# A minibinder against a four helix bundle protein

A lone phenylalanine sat among the leucines, isoleucines and polar side chains of the site on this target, a four helix bundle protein from the Bacteroidota/Chlorobiota group. Variants of a 69-residue minibinder were compared at this site, each made by one replacement in the best design so far. All structures and outcomes here were predicted by computation, and none was checked by experiment.

Target sequence: MKKNDLLERTFKFGVDCIKFLRNLPNYPEYKVIRFQICKSATSLEANYEESQAGSSLKDFRNKIRISLRETRETNYWLRIIKSLSDFESSELDTLLQESFELKNIFGSILNNTKDKDNNIN

Starting binder: LEGWTAKQLKDLASAYFRAIFRTHGKIKALKHDDGNAGTVARLRAKKRALMATFYALNVLTVKRAREEQ

Predicted starting complex, target first:
Amino acid sequence: MKKNDLLERTFKFGVDCIKFLRNLPNYPEYKVIRFQICKSATSLEANYEESQAGSSLKDFRNKIRISLRETRETNYWLRIIKSLSDFESSELDTLLQESFELKNIFGSILNNTKDKDNNIN
Amino acid sequence: LEGWTAKQLKDLASAYFRAIFRTHGKIKALKHDDGNAGTVARLRAKKRALMATFYALNVLTVKRAREEQ
């Protein structure tokens, strides 16, 4: 795996979400969804980047938890779009799959940094 | 890592994180001393290499866990 591959992956996901949002119809319900996804998809990447600079395990884990929460929110809104849409979109299906995978990866990171005694074991 | 279970990959990822945490602590202990610039640079490179492997193991763990379902 290339150095910082997950960092590049999360950045690409955020950009791909924004590009997809440009293609949504101009129905009123999509105004809210566009804003929410634009915010959550960029926030998940930004918090993951910030976790790289953390000074403690607790701070690192906190930033990963935020990235996970924002990923779940992005997945939620993408699922709302799929439920509301009258069209098939391979782009949407790709984003849904990627958000699900990123959610699981962030969850894995949290599980692999868990420590019962002092977060070191 | 071919043939490793998701659990084995998870356990290896955890070992890598412990190494990362120790290396980070060494860097923090030395950054207040300008005479340690070479050592800090070496430790930062080690930390970067460990982090890359740690992330790869987490991605692989998730992929393997799905295959085991």

## Helix 1 of the binder

Step 1 was H24N, and predicted binding was weaker than for the starting design. Neither version could be placed reliably on the target, so no contacts explained the difference. The histidine stayed.

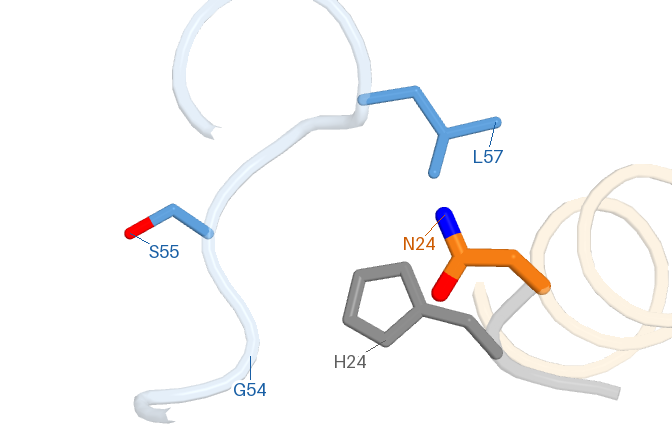
H24N is shown near target G54, S55 and L57, with the old side chain gray, the new one orange and the target's residues blue. The close-ups each come from a single predicted structure, whose polar contacts are dashed; the text goes by what most predictions agree on, which may be fewer bonds.

Step 2, S14K, had a large positive predicted effect. With serine the binder had no dependable placement, whereas the lysine lay against the target's N112 and formed a salt bridge with its D117. A long, positively charged side chain probably reached partners that serine could not. This variant became the best design so far.

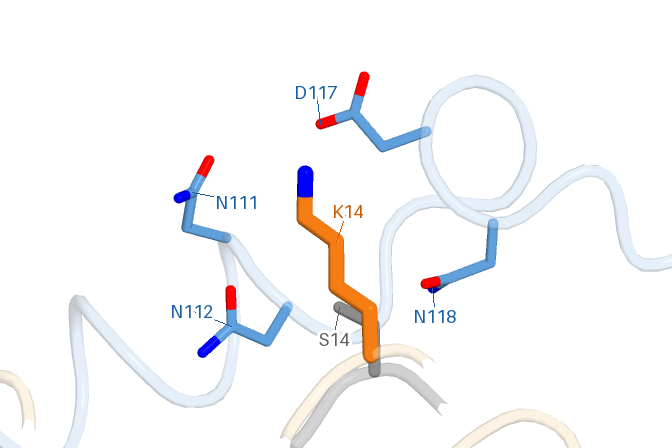
S14K is shown with target N111, N112, D117 and N118.

In step 3, F21K made predicted binding much weaker. The phenylalanine had rested against the target's L57 and I120, and with lysine the modelled complex became uncertain. These two aliphatic loop residues likely suited a nonpolar ring better than a charge.

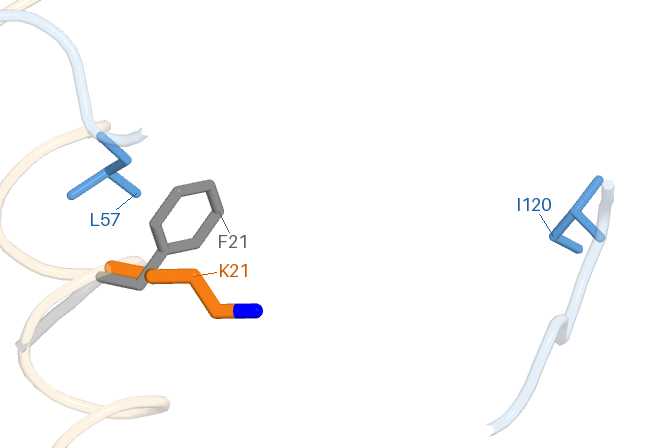
F21K is shown with target L57 and I120.

## The contact faces of both helices

Step 4 put A56N into helix 2 and was predicted to be very harmful. The alanine had sat against the target's M1, while the asparagine lost that contact and only grazed the target's K3 and N4. A larger, polar group may have fitted poorly where a methyl had been enough.

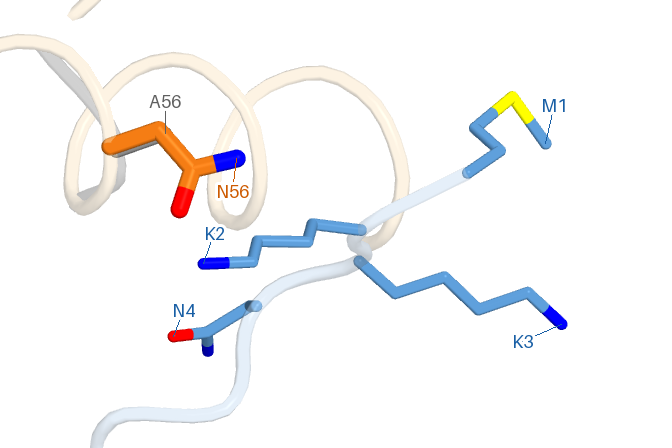
A56N is shown with target M1, K2, K3 and N4.

Step 5 tried A56V at the same position, with a strongly negative predicted effect. In place of alanine's contact with the target's M1, there was no well-defined complex. Since both a polar and a nonpolar replacement fared badly, the cause may have been their size, or their lower tendency to form a helix.

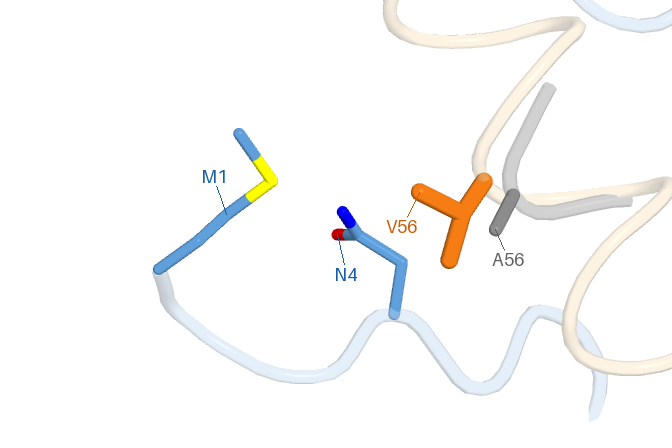
A56V is shown with target M1 and N4.

With F17Q in helix 1, step 6 gave far weaker predicted binding. The ring had touched the target's L57, T113 and I120, and the glutamine variant found no convincing position. An amide presumably could not replace the broad nonpolar surface spanning those residues.

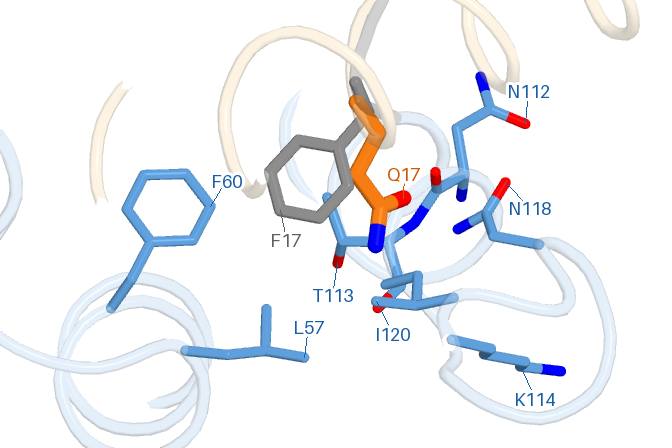
F17Q is laid onto the earlier design's pose, with target residues including L57, T113 and I120.

Step 7, Y55L in helix 2, was predicted to be very helpful. The tyrosine had contacted the target's L6, Y48, Q52 and I109, with a hydrogen bond to Q52, and leucine kept only I109. Helix 1 contacts shifted too: binder F21 gained target N119, and binder H24 exchanged a hydrogen bond to the backbone of target S55 for contact with target L57. Binder F17 and R18 lost target L57 and N118, respectively.

The local losses did not explain the improvement, though the smaller leucine may have let both helices settle more comfortably. The variant carrying S14K+Y55L became the best design so far.

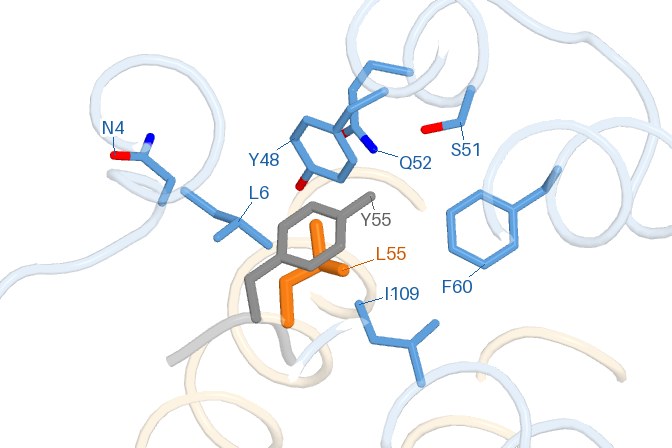
Y55L is shown with target residues including L6, Y48, Q52 and I109.

## Helix 1 and the target's loops

The predicted effect of F21Q, in step 8, was negative. Phenylalanine had lain against the target's L57, K116, N119 and I120, while glutamine made a hydrogen bond to the target's D115 instead. Elsewhere, binder I20 gained contact with target L57, and binder A56 with target M1. These gains apparently fell short of replacing the ring, consistent with the lysine result at this position.

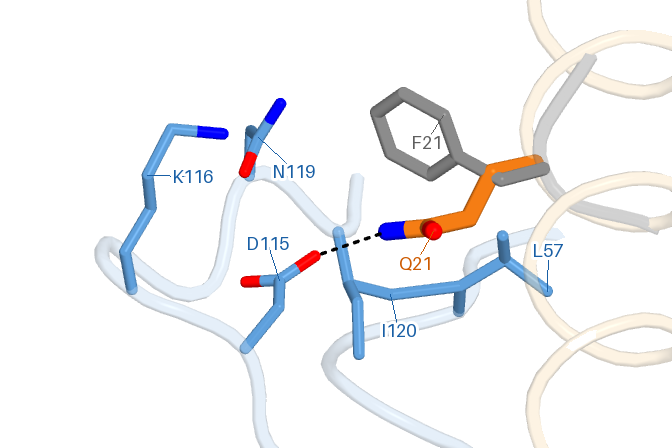
F21Q is shown with target L57, D115, K116, N119 and I120.

Step 9, I20V, left predicted binding about the same. Both side chains only brushed the target's L57, so removing one carbon probably cost little, although binder F21 lost its contact with target N119. The isoleucine was kept.

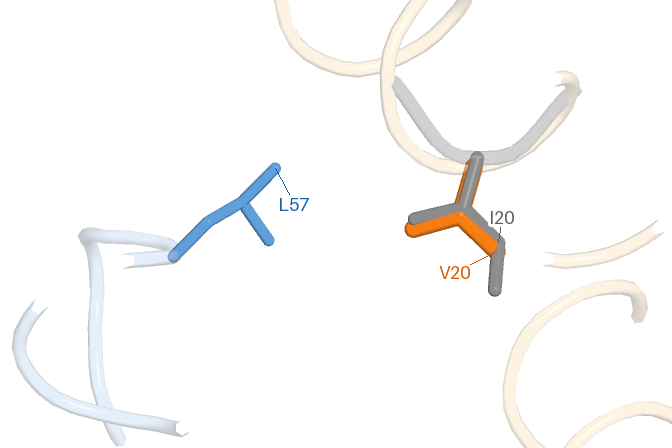
I20V is shown with target L57.

K28M, in step 10, was predicted to be harmless but brought no gain. The lysine had skimmed the target's last residue, N121, and methionine made no lasting contact. The charge seemed to matter little at this edge, and the replacement was not carried forward.

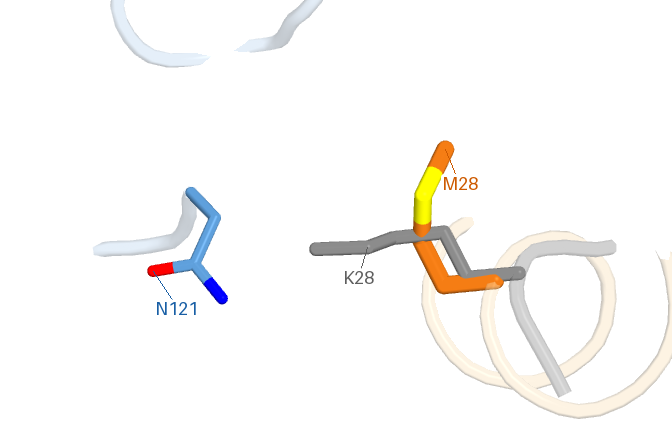
K28M is shown with target N121.

## Helix 2 and the flanking contacts

Step 11 introduced F54R in helix 2, and predicted binding was much weaker. The phenylalanine had covered I109, N112 and T113 on the target's last helix, whereas the arginine variant could not be positioned with confidence. A flexible, charged side chain was probably a poor substitute for a flat nonpolar ring there.

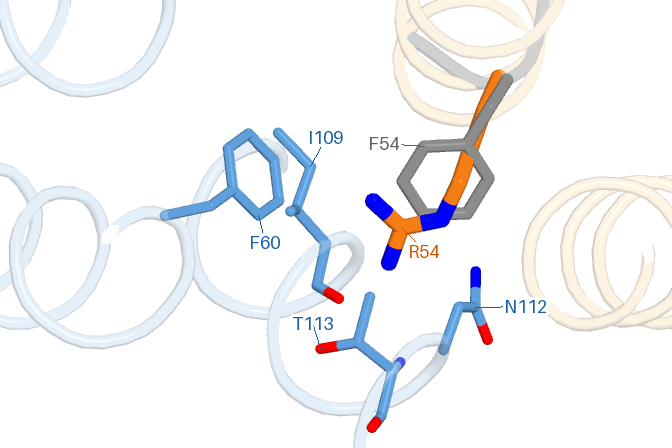
F54R is laid onto the earlier design's pose, with target F60, I109, N112 and T113.

In step 12, R18K in helix 1 had an essentially neutral predicted effect. Arginine had leaned on the target's K116, while lysine just reached its N118, and binder F21 lost target N119. Either long, basic side chain appeared to serve, and arginine stayed.

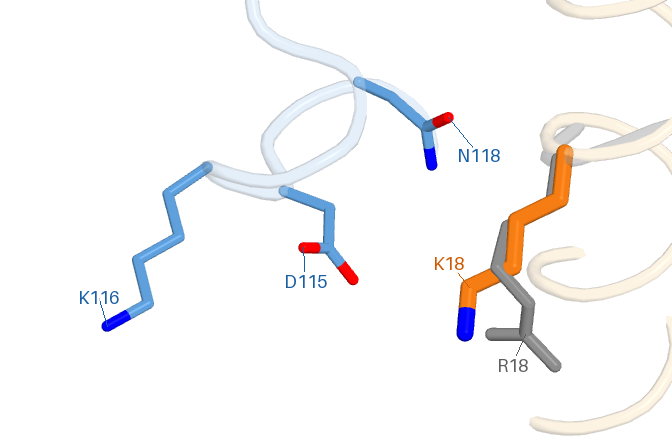
R18K is shown with target D115, K116 and N118.

Step 13 made the opposite exchange in helix 2, K47R, with little change in predicted binding. Lysine had made only glancing contact with the target's S55 and L57, and arginine had no consistent partner. There was seemingly little to lose here, and lysine was retained.

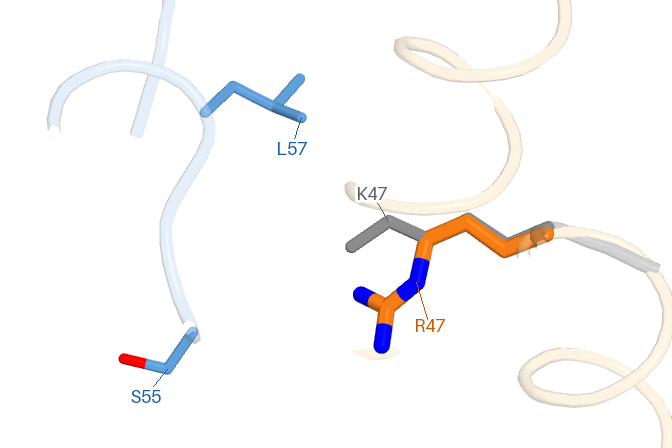
K47R is shown with target S55 and L57.

F54I, in step 14, was predicted to be very harmful. The ring's contacts with the target's I109, N112 and T113 gave way to an uncertain complex. Isoleucine is nonpolar but branches close to the backbone, which suggested that shape mattered as well as hydrophobicity.

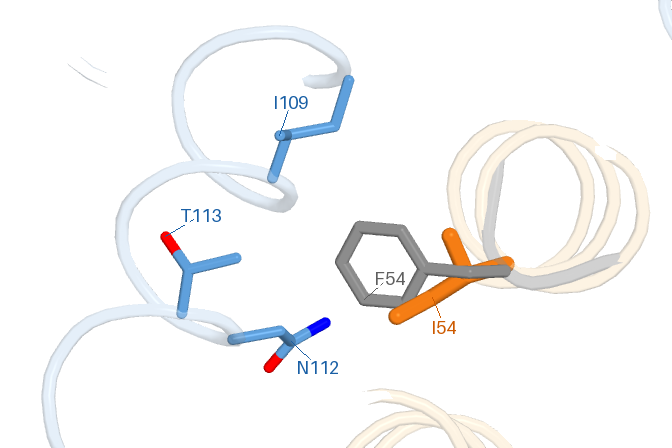
F54I is laid onto the earlier design's pose, with target I109, N112 and T113.

For step 15, A52S in helix 2, the predicted effect was negligible. Neither residue was in sustained contact with the target, which probably explained why the added hydroxyl was tolerated. The alanine remained.

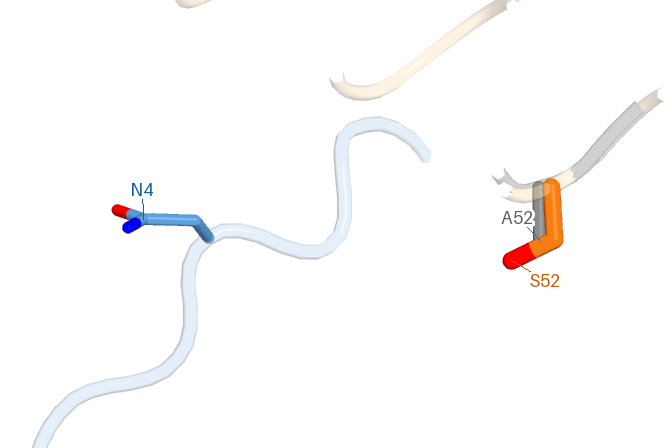
A52S is shown with target N4.

Step 16 tried F54Y, and predicted binding fell sharply. Phenylalanine had fitted against the target's I109, N112 and T113, but tyrosine gave no trustworthy arrangement. The only addition was a hydroxyl, which may have lacked either room or a hydrogen-bonding partner.

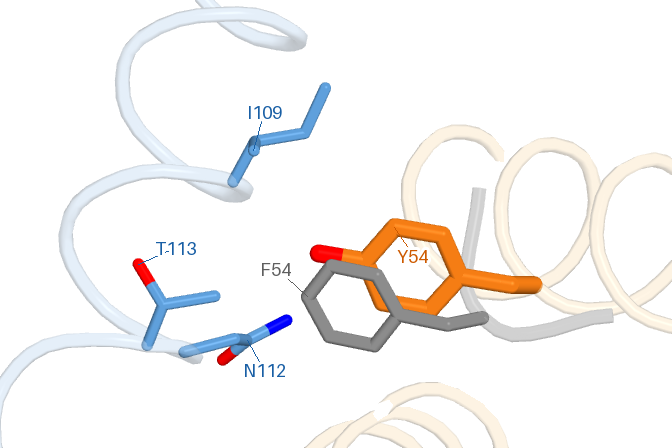
F54Y is shown with target I109, N112 and T113.

In step 17, F54L had a large negative predicted effect. The binder no longer had a reliable seat on the target's I109, N112 and T113. Leucine is nonpolar and suits helices well, so this result, with the other replacements here, pointed to a need for phenylalanine's particular size and flatness.

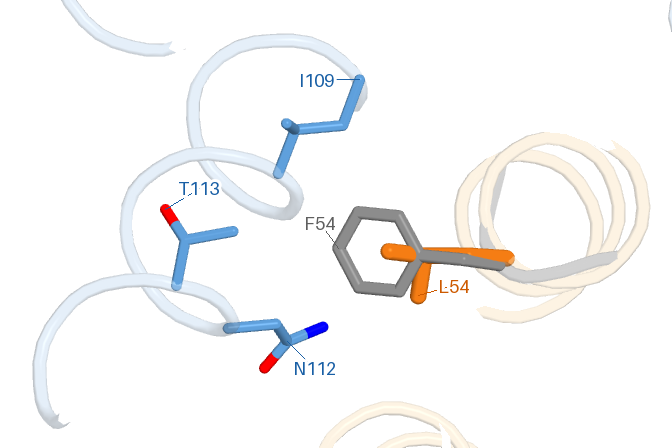
F54L is laid onto the earlier design's pose, with target I109, N112 and T113.

Step 18, V59A in helix 2, weakened predicted binding. Valine had reached the target's L6 and I105, and alanine kept only I105. Binder F17 regained target L57, while binder F21 lost target N119. A methyl was likely too short to bridge the target's first and last helices, and valine was kept.

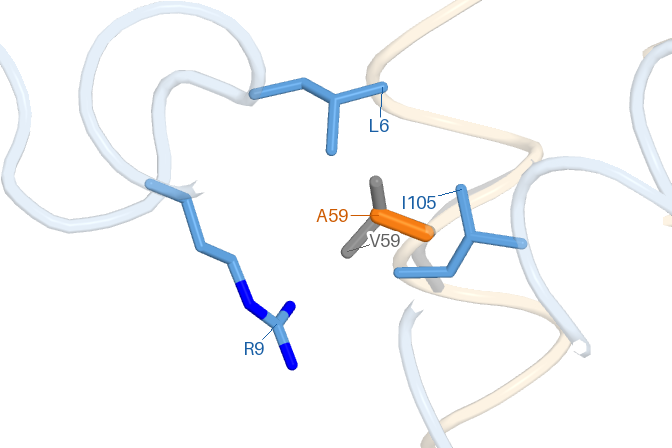
V59A is shown with target L6, R9 and I105.

## The whole interface

The best design overall carried S14K+Y55L. Its predicted binding was far stronger than that of the starting design, and its interface was modelled with confidence.

Final binder: LEGWTAKQLKDLAKAYFRAIFRTHGKIKALKHDDGNAGTVARLRAKKRALMATFLALNVLTVKRAREEQ

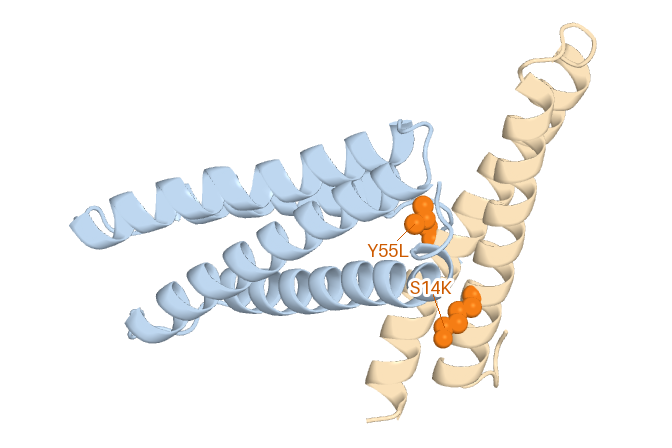
The final complex is shown with the target pale blue, the binder pale orange and the side chains changed by S14K+Y55L as orange spheres.

On binder helix 1, the predictions favored phenylalanines at 17 and 21, which together covered the target's L57, T113, K116, N119 and I120. They also favored lysine over serine at binder position 14, beside target N112. Its earlier salt bridge to target D117 was not among the final contacts, so reach may have mattered as well as charge.

On binder helix 2, they favored nonpolar side chains of particular sizes: phenylalanine at 54 and leucine at 55 against target I109, a small alanine at 56, and valine at 59 against target L6 and I105. Three unvaried binder residues extended this face: N58 hydrogen-bonded to target S108, N112 and the I109 backbone, V62 met target N104 and I105, and R66 formed a salt bridge with target E101. Binder M51, also unvaried, lay against the site's lone phenylalanine, target F60.

Binder positions 18, 20, 28, 47 and 52 each tolerated the one replacement tried, without benefit. The predictions argued against polar or charged residues in place of the binder's interface phenylalanines, even close substitutes at 54, a bulky tyrosine at 55, enlarging 56 and shrinking 59.